The target is a co-chaperone DjlA N-terminal domain-containing protein from Bacteroidota: MSKIDQLFKEYTQERFIKLNKEQFVYIVNLFPALRVVMSDGIVDQEEWVTVKRLAKILGDEFASDDLGEEKEENLMLIYRAEFRHLVRNLDKWQDKFLAALKDYFNENEPAREFVVETMYLFASASDGVSEEENEDIEFLTKELGLEDIEL

The starting design is a 73-residue minibinder: REVTPEEFAAIDAEIAPENAADNAALEVEIGEIIEEAGGDPELARPRILYAKIRRDNKQQKRRRRKIRAVAAQ

Modelled complex:
Amino acid sequence: MSKIDQLFKEYTQERFIKLNKEQFVYIVNLFPALRVVMSDGIVDQEEWVTVKRLAKILGDEFASDDLGEEKEENLMLIYRAEFRHLVRNLDKWQDKFLAALKDYFNENEPAREFVVETMYLFASASDGVSEEENEDIEFLTKELGLEDIEL
Amino acid sequence: REVTPEEFAAIDAEIAPENAADNAALEVEIGEIIEEAGGDPELARPRILYAKIRRDNKQQKRRRRKIRAVAAQ
Repeated sequence: MSKIDQLFKEYTQERFIKLNKEQFVYIVNLFPALRVVMSDGIVDQEEWVTVKRLAKILGDEFASDDLGEEKEENLMLIYRAEFRHLVRNLDKWQDKFLAALKDYFNENEPAREFVVETMYLFASASDGVSEEENEDIEFLTKELGLEDIEL
Repeated sequence: REVTPEEFAAIDAEIAPENAADNAALEVEIGEIIEEAGGDPELARPRILYAKIRRDNKQQKRRRRKIRAVAAQ
């Protein structure tokens, strides 16, 4: 059982959410960006708008899936709630999410660029990244083996 | 300073052609991804989703830069 499979079972059972594994994987892919958001302890308005827009894109993409009676708007709200939960509970989930994500890259190369892009998207400045955000991005890049990704 | 509703509208109008070009490029990219997946939309989905998110990120970054420039006036 992969680390993604183990995390999927643990997380969805504890959170009582009905996502399939594919839908859950994108929460894992976005976790590093959420970690960067918490670098200075403050999620500013523009960062939170960005998170909400990503939740909408995810909800729209999976709207045609048959999740019983779930609809596009419901999936978006699930993603928003789980992103907020992770932001508030980083200490609990960080090691498991990062380990699962690094393992996931072995079979899913395109996710590496996505993770790097989303970390920089959540940084607050288009012309630069705060020192705290830059330190966290550097740490996450090393932890996840992403040093070769260039934007 | 705060950006007014009229200024937001002007920014959105200014960036609209570039955003439309990004959207058109995305549609071409999606077609290529589906073709590479042998016409199976479920096999193509991870790549399509990353492309959609990447395009949205680019457009939001463009908009943020314009808003910040106006706010600094």

The site is a mostly helical surface where the target's Tyr26, Leu54, Ile57, Leu58, Phe114 and Leu121 form a hydrophobic patch with charged residues around it. The binder lays its second helix across this patch, with Leu49, Tyr50 and Ile53 in the middle, while its Arg45, Lys52, Asp56 and Arg68 form salt bridges. All structures and binding effects here are computed predictions, not measurements. Each trial makes a substitution in that helix and is compared with the parent, meaning the best design so far.

## Trial 1: Leu49 to threonine

So here's the deal with threonine in place of Leu49: the variant is predicted to bind worse. Leucine rests against the target's Tyr26, Leu58, Glu61 and Phe62, whereas threonine keeps only Tyr26 and Glu61. The shorter, more polar side chain probably leaves hydrophobic surface uncovered.

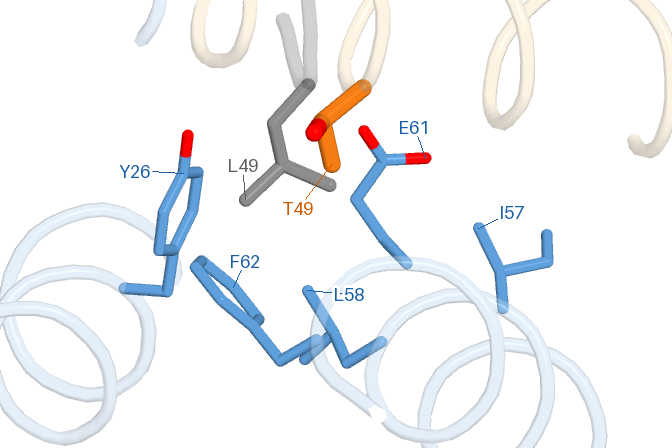
Threonine (orange) in place of the binder's Leu49 (gray), with target residues Tyr26, Leu58, Glu61 and Phe62 in blue. In every panel, a dashed line is a polar contact in that particular model; some don't hold up in repeat predictions, and the text doesn't count them.

## Trial 2: Leu49 to glutamate

With glutamate in place of Leu49, the binder is expected to bind far more loosely. The variant has no reliable placement on the target, so its contacts are unknown. A negative charge would plausibly be unwelcome beside the target's greasy Leu58 and acidic Glu61.

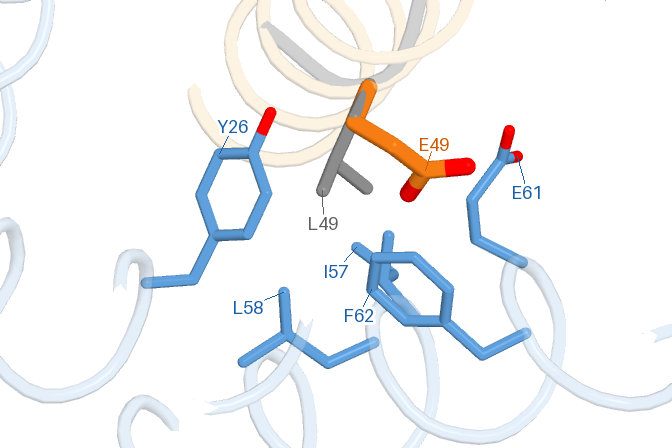
Glutamate in place of Leu49, overlaid on the parent's pose, with target residues Tyr26, Leu58 and Glu61.

## Trial 3: Leu49 to glutamine

Glutamine in place of Leu49 seems to hurt predicted binding badly. Again, it is uncertain how the binder sits. Glutamine is neutral, so charge alone is unlikely to explain the previous result, and burying a polar group where leucine was may be the shared problem.

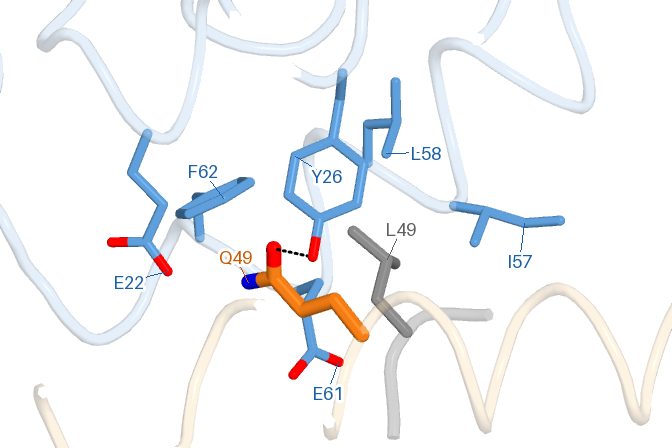
Glutamine in place of Leu49, with target residues Tyr26, Leu58, Glu61 and Phe62.

## Trial 4: Ile53 to tyrosine

Modelled binding with tyrosine in place of Ile53 is much weaker. The parent's isoleucine nestles among the target's Leu54, Ile57 and Phe114, and no trustworthy arrangement emerges for the variant. A large ring tipped with a hydroxyl may simply not fit there.

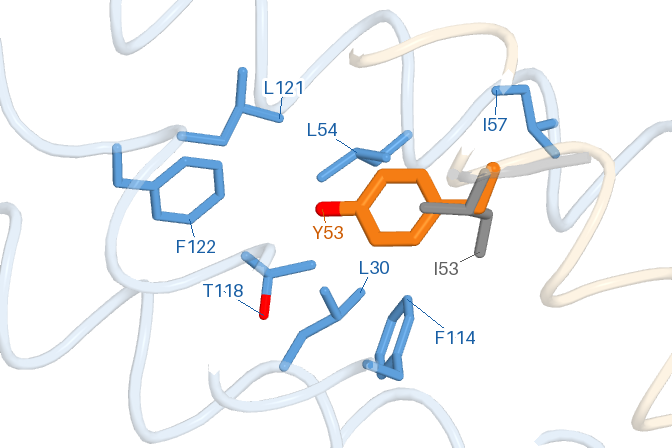
Tyrosine in place of Ile53, overlaid on the parent's pose, with target residues Leu54, Ile57 and Phe114.

## Trial 5: Leu49 to phenylalanine

The calculations indicate that phenylalanine in place of Leu49 disfavors complex formation. The ring keeps the target's Tyr26 and Leu58 and reaches Leu30, Ile57 and Phe114, but gives up Glu61 and Phe62. These contacts don't readily explain the loss, though a rigid ring may suit the space less well than leucine.

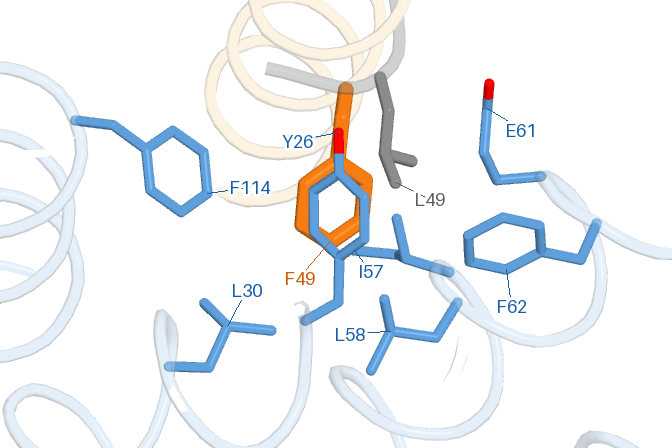
Phenylalanine in place of Leu49, with target residues Tyr26, Leu30, Ile57, Leu58 and Phe114.

## Trial 6: Arg45 to serine

Here's what serine in place of Arg45 does to this binder: it sharply lowers predicted affinity. Arginine forms salt bridges with the target's Glu22, Glu61 and Asp65 and leans on Phe62. The variant cannot be positioned with confidence, presumably because serine has neither the charge nor the reach for that acidic cluster.

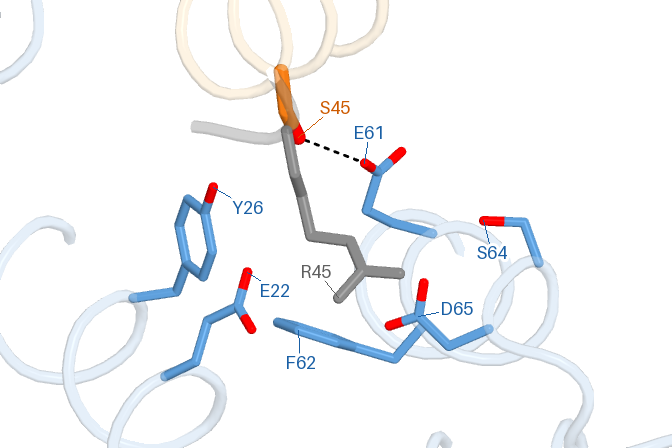
Serine in place of Arg45, with target residues Glu22, Glu61, Phe62 and Asp65.

## Trial 7: Tyr50 to phenylalanine

The variant with phenylalanine in place of Tyr50 is predicted to bind the target better. Tyrosine touches the target's Tyr26, Ala111 and Phe114 and hydrogen-bonds to Asn29. Phenylalanine keeps Phe114 but otherwise lies against Glu117, Thr118 and Leu121. Losing the hydroxyl apparently frees the ring to settle where packing is worth more than the hydrogen bond. This variant becomes the parent.

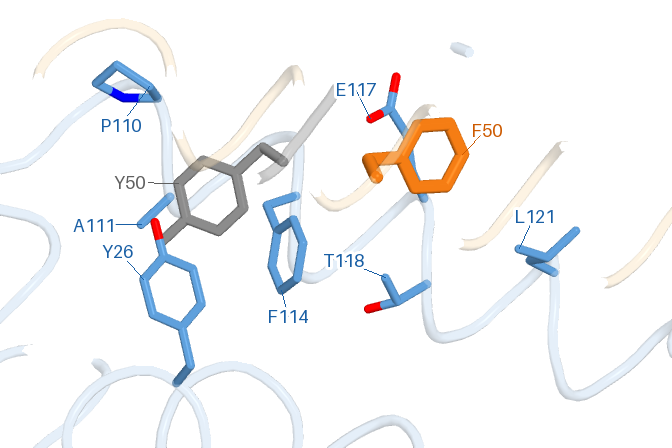
Phenylalanine in place of Tyr50, with target residues Tyr26, Phe114, Glu117, Thr118 and Leu121.

## Trial 8: Arg45 to tyrosine

With tyrosine in place of Arg45, the binder likely holds on much more loosely, going by the prediction. No dependable bound structure results. Tyrosine cannot replace the salt bridges to the target's Glu22, Glu61 and Asp65. Taken with serine, this suggests that bulk is no substitute for positive charge here.

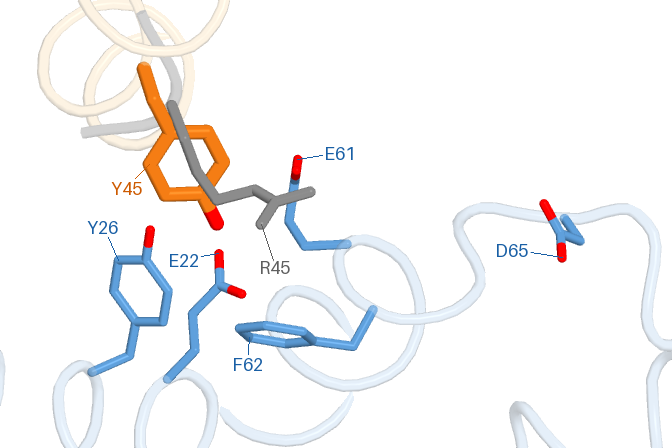
Tyrosine in place of Arg45, with target residues Glu22, Tyr26, Glu61 and Asp65.

## Trial 9: Arg64 to asparagine

Asparagine in place of Arg64 seems not to matter for computed binding. Arginine makes a salt bridge with the target's Glu46 and a hydrogen bond to the backbone of Ala125. Asparagine loses both but hydrogen-bonds to Glu46, which may be compensation enough at this end of the interface. The parent keeps Arg64.

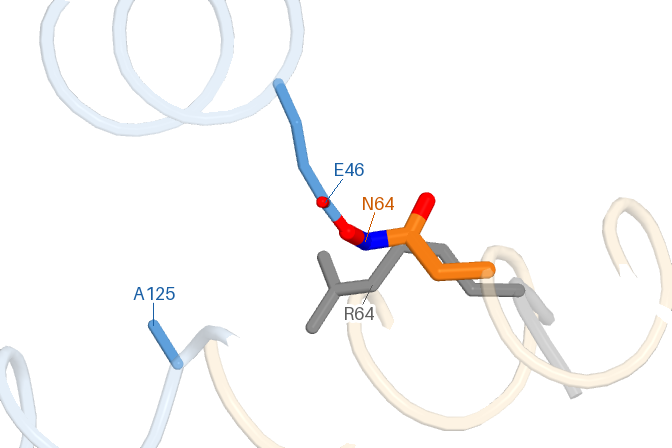
Asparagine in place of Arg64, with target residues Glu46 and Ala125.

## Trial 10: Leu49 to methionine

Predicted binding with methionine in place of Leu49 is far weaker. Methionine retains the target's Tyr26, Leu58 and Glu61 and adds Ile57, so local contacts don't account for the drop. Elsewhere, the binder's Arg45 loses its salt bridge to the target's Asp65, as does its Arg68 to the target's Glu46. The longer, floppier side chain may shift how the helix sits.

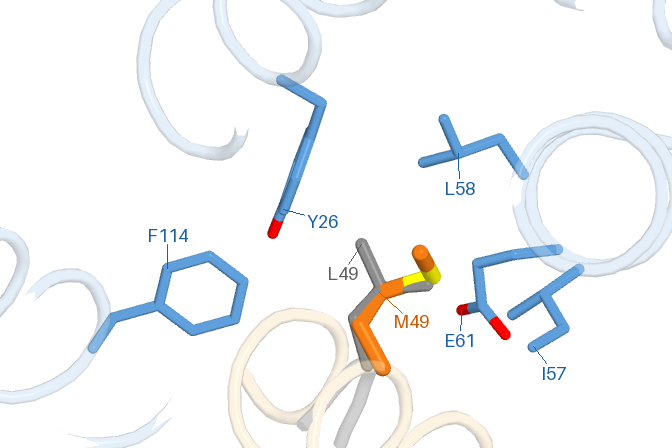
Methionine in place of Leu49, with target residues Tyr26, Ile57, Leu58 and Glu61.

## Trial 11: Pro46 to phenylalanine

According to the calculations, phenylalanine in place of Pro46 favors complex formation. Proline only grazes the target's Tyr26 and Phe114, while the ring sits against both, along with Asn29, Tyr104 and Ala111. It appears to fill much of the space that the binder's Tyr50 once occupied. The binder's Leu43 also gains the target's Pro110, and its Leu49 trades the target's Glu61 for Phe114. Phe46 joins Phe50 in the parent.

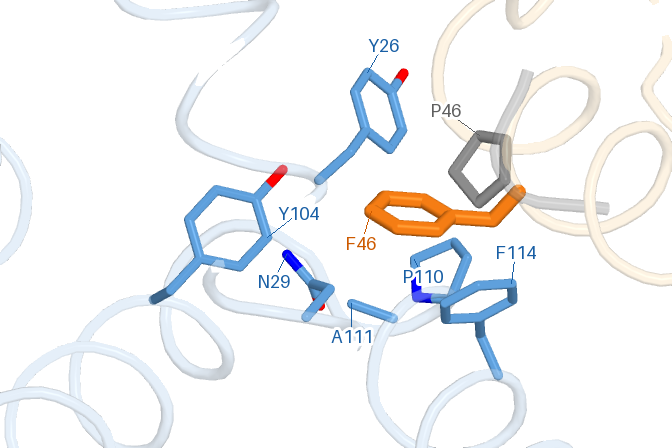
Phenylalanine in place of Pro46, with target residues Tyr26, Asn29, Tyr104, Ala111 and Phe114.

## Trial 12: Asn57 to methionine

Here's what methionine in place of Asn57 does: it leaves predicted affinity about unchanged. Asparagine touches the target's Leu121, and methionine extends to Phe122 and Ala125 as well. The cost of ordering a flexible side chain may cancel the extra packing. Asn57 stays.

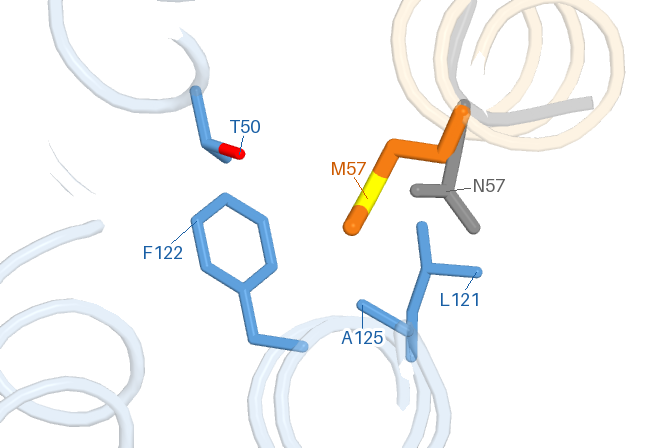
Methionine in place of Asn57, with target residues Leu121, Phe122 and Ala125.

## Trial 13: Glu42 to valine

Here's the deal with valine in place of Glu42: it is modelled to bind the target better. Glutamate sits close to the target's Glu22, putting two negative charges together. Valine removes that pairing and rests on the target's Pro110. Both less repulsion and new nonpolar contact could contribute, and this trial cannot separate them. Val42 is carried forward.

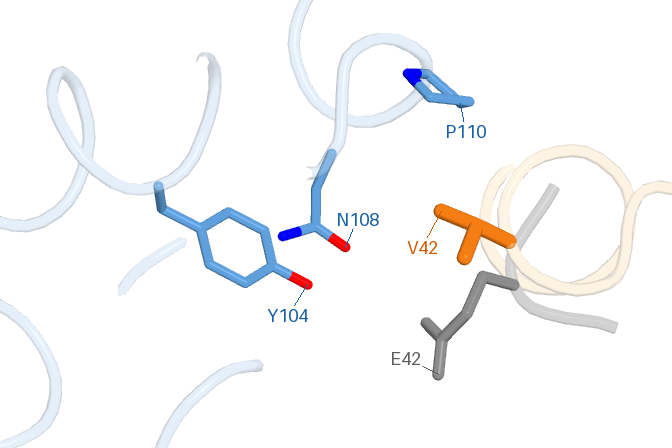
Valine in place of Glu42, with target residues Tyr104, Asn108 and Pro110.

## Trial 14: Val42 to isoleucine

With isoleucine in place of Val42, the binder is expected to bind much as before. Either side chain meets the target's Pro110, and the extra carbon finds no new partner. The parent keeps valine.

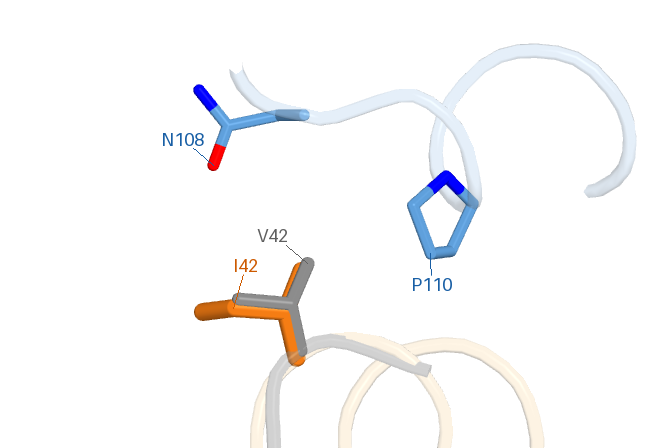
Isoleucine in place of Val42, with target residues Asn108 and Pro110.

## Trial 15: Phe50 to leucine

Leucine in place of Phe50 seems to hurt modelled binding. It holds on to the target's Phe114 and Glu117 but loses Thr118 and Leu121, and the binder's Val42 comes off the target's Pro110. New salt bridges from the binder's Arg45 and Arg54 to the target's Glu61 and Glu117, respectively, apparently cannot make up for the ring's broader coverage. Phe50 stays.

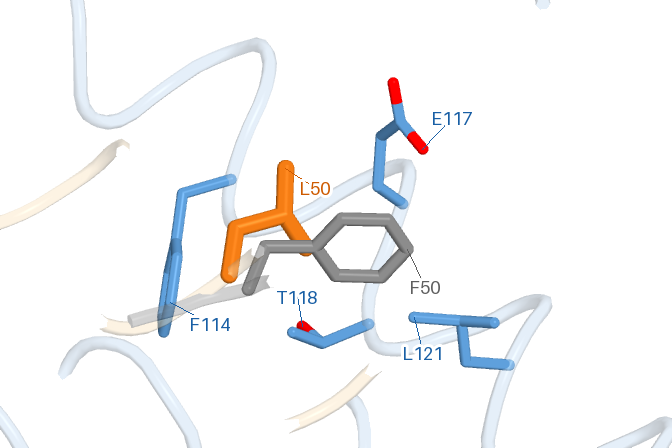
Leucine in place of Phe50, with target residues Phe114, Glu117, Thr118 and Leu121.

## Trial 16: Leu49 to alanine

Computed binding with alanine in place of Leu49 is much weaker. In this parent, leucine contacts the target's Tyr26, Leu58 and Phe114. The variant's position on the target is unresolved, but a lone methyl group would probably leave a hole in the middle of the interface.

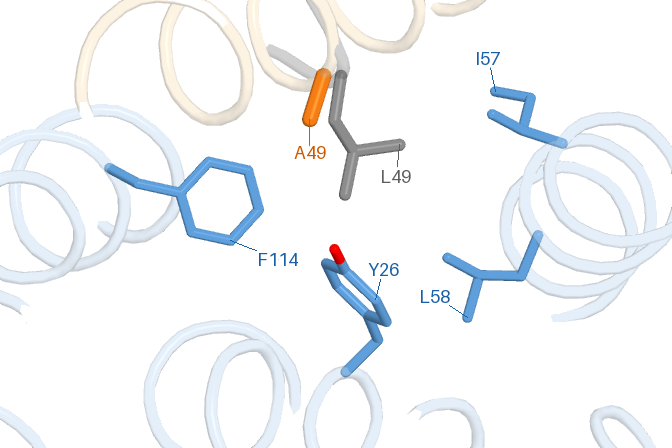
Alanine in place of Leu49, overlaid on the parent's pose, with target residues Tyr26, Leu58 and Phe114.

## Trial 17: Ile48 to threonine

The calculations indicate that threonine in place of Ile48 is roughly neutral toward complex formation. Neither residue makes a lasting contact with the target, which likely explains the indifference. The substitution is not kept.

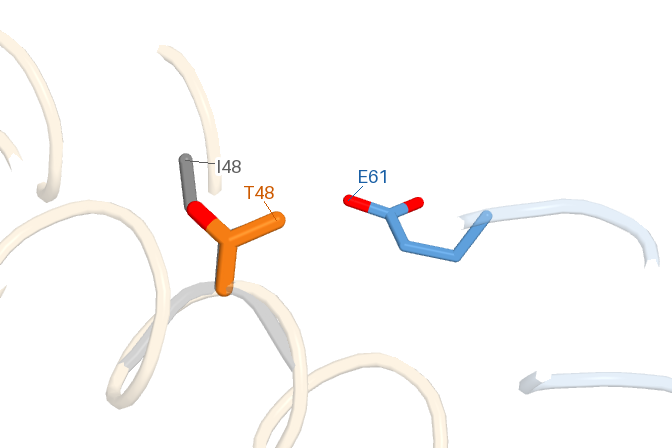
Threonine in place of Ile48, with target residue Glu61.

## The resulting design and what the site wants

The best design overall has valine in place of Glu42 and phenylalanine in place of both Pro46 and Tyr50: REVTPEEFAAIDAEIAPENAADNAALEVEIGEIIEEAGGDPVLARFRILFAKIRRDNKQQKRRRRKIRAVAAQ

It is predicted to bind far better than the starting design, and its interface is modelled with confidence.

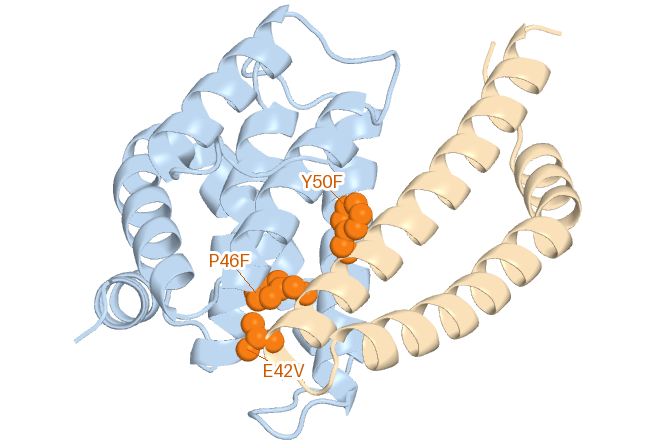
The whole final complex, with the target pale blue, the binder pale orange and the side chains that differ from the start as orange spheres.

The predictions favor a helix whose positions 46, 49, 50 and 53 form a hydrophobic face around the target's Phe114. Phenylalanine suits position 46, among the target's Tyr26, Tyr104 and Ala111, although it is tested only with Phe50 present. At position 50, phenylalanine reaches the target's Thr118 and Leu121 and is preferred to tyrosine or leucine. Position 49 favors leucine over every smaller, polar, aromatic or more flexible replacement tried, so shape seems to count alongside hydrophobicity. At position 53, isoleucine is strongly preferred to tyrosine.

Around that face, the predictions favor arginine at position 45, paired with the target's Glu22, and valine or isoleucine at position 42, against the target's Pro110. The binder's Arg47, Lys52, Asp56 and Arg68 also form salt bridges in the final model, but no trial tests their worth. Positions 48, 57 and 64 each tolerate the one replacement tried. The things to avoid, as far as the predictions go, are polar groups in the hydrophobic face, an acidic side chain near the target's Glu22, and giving up the binder's Leu49 or Arg45.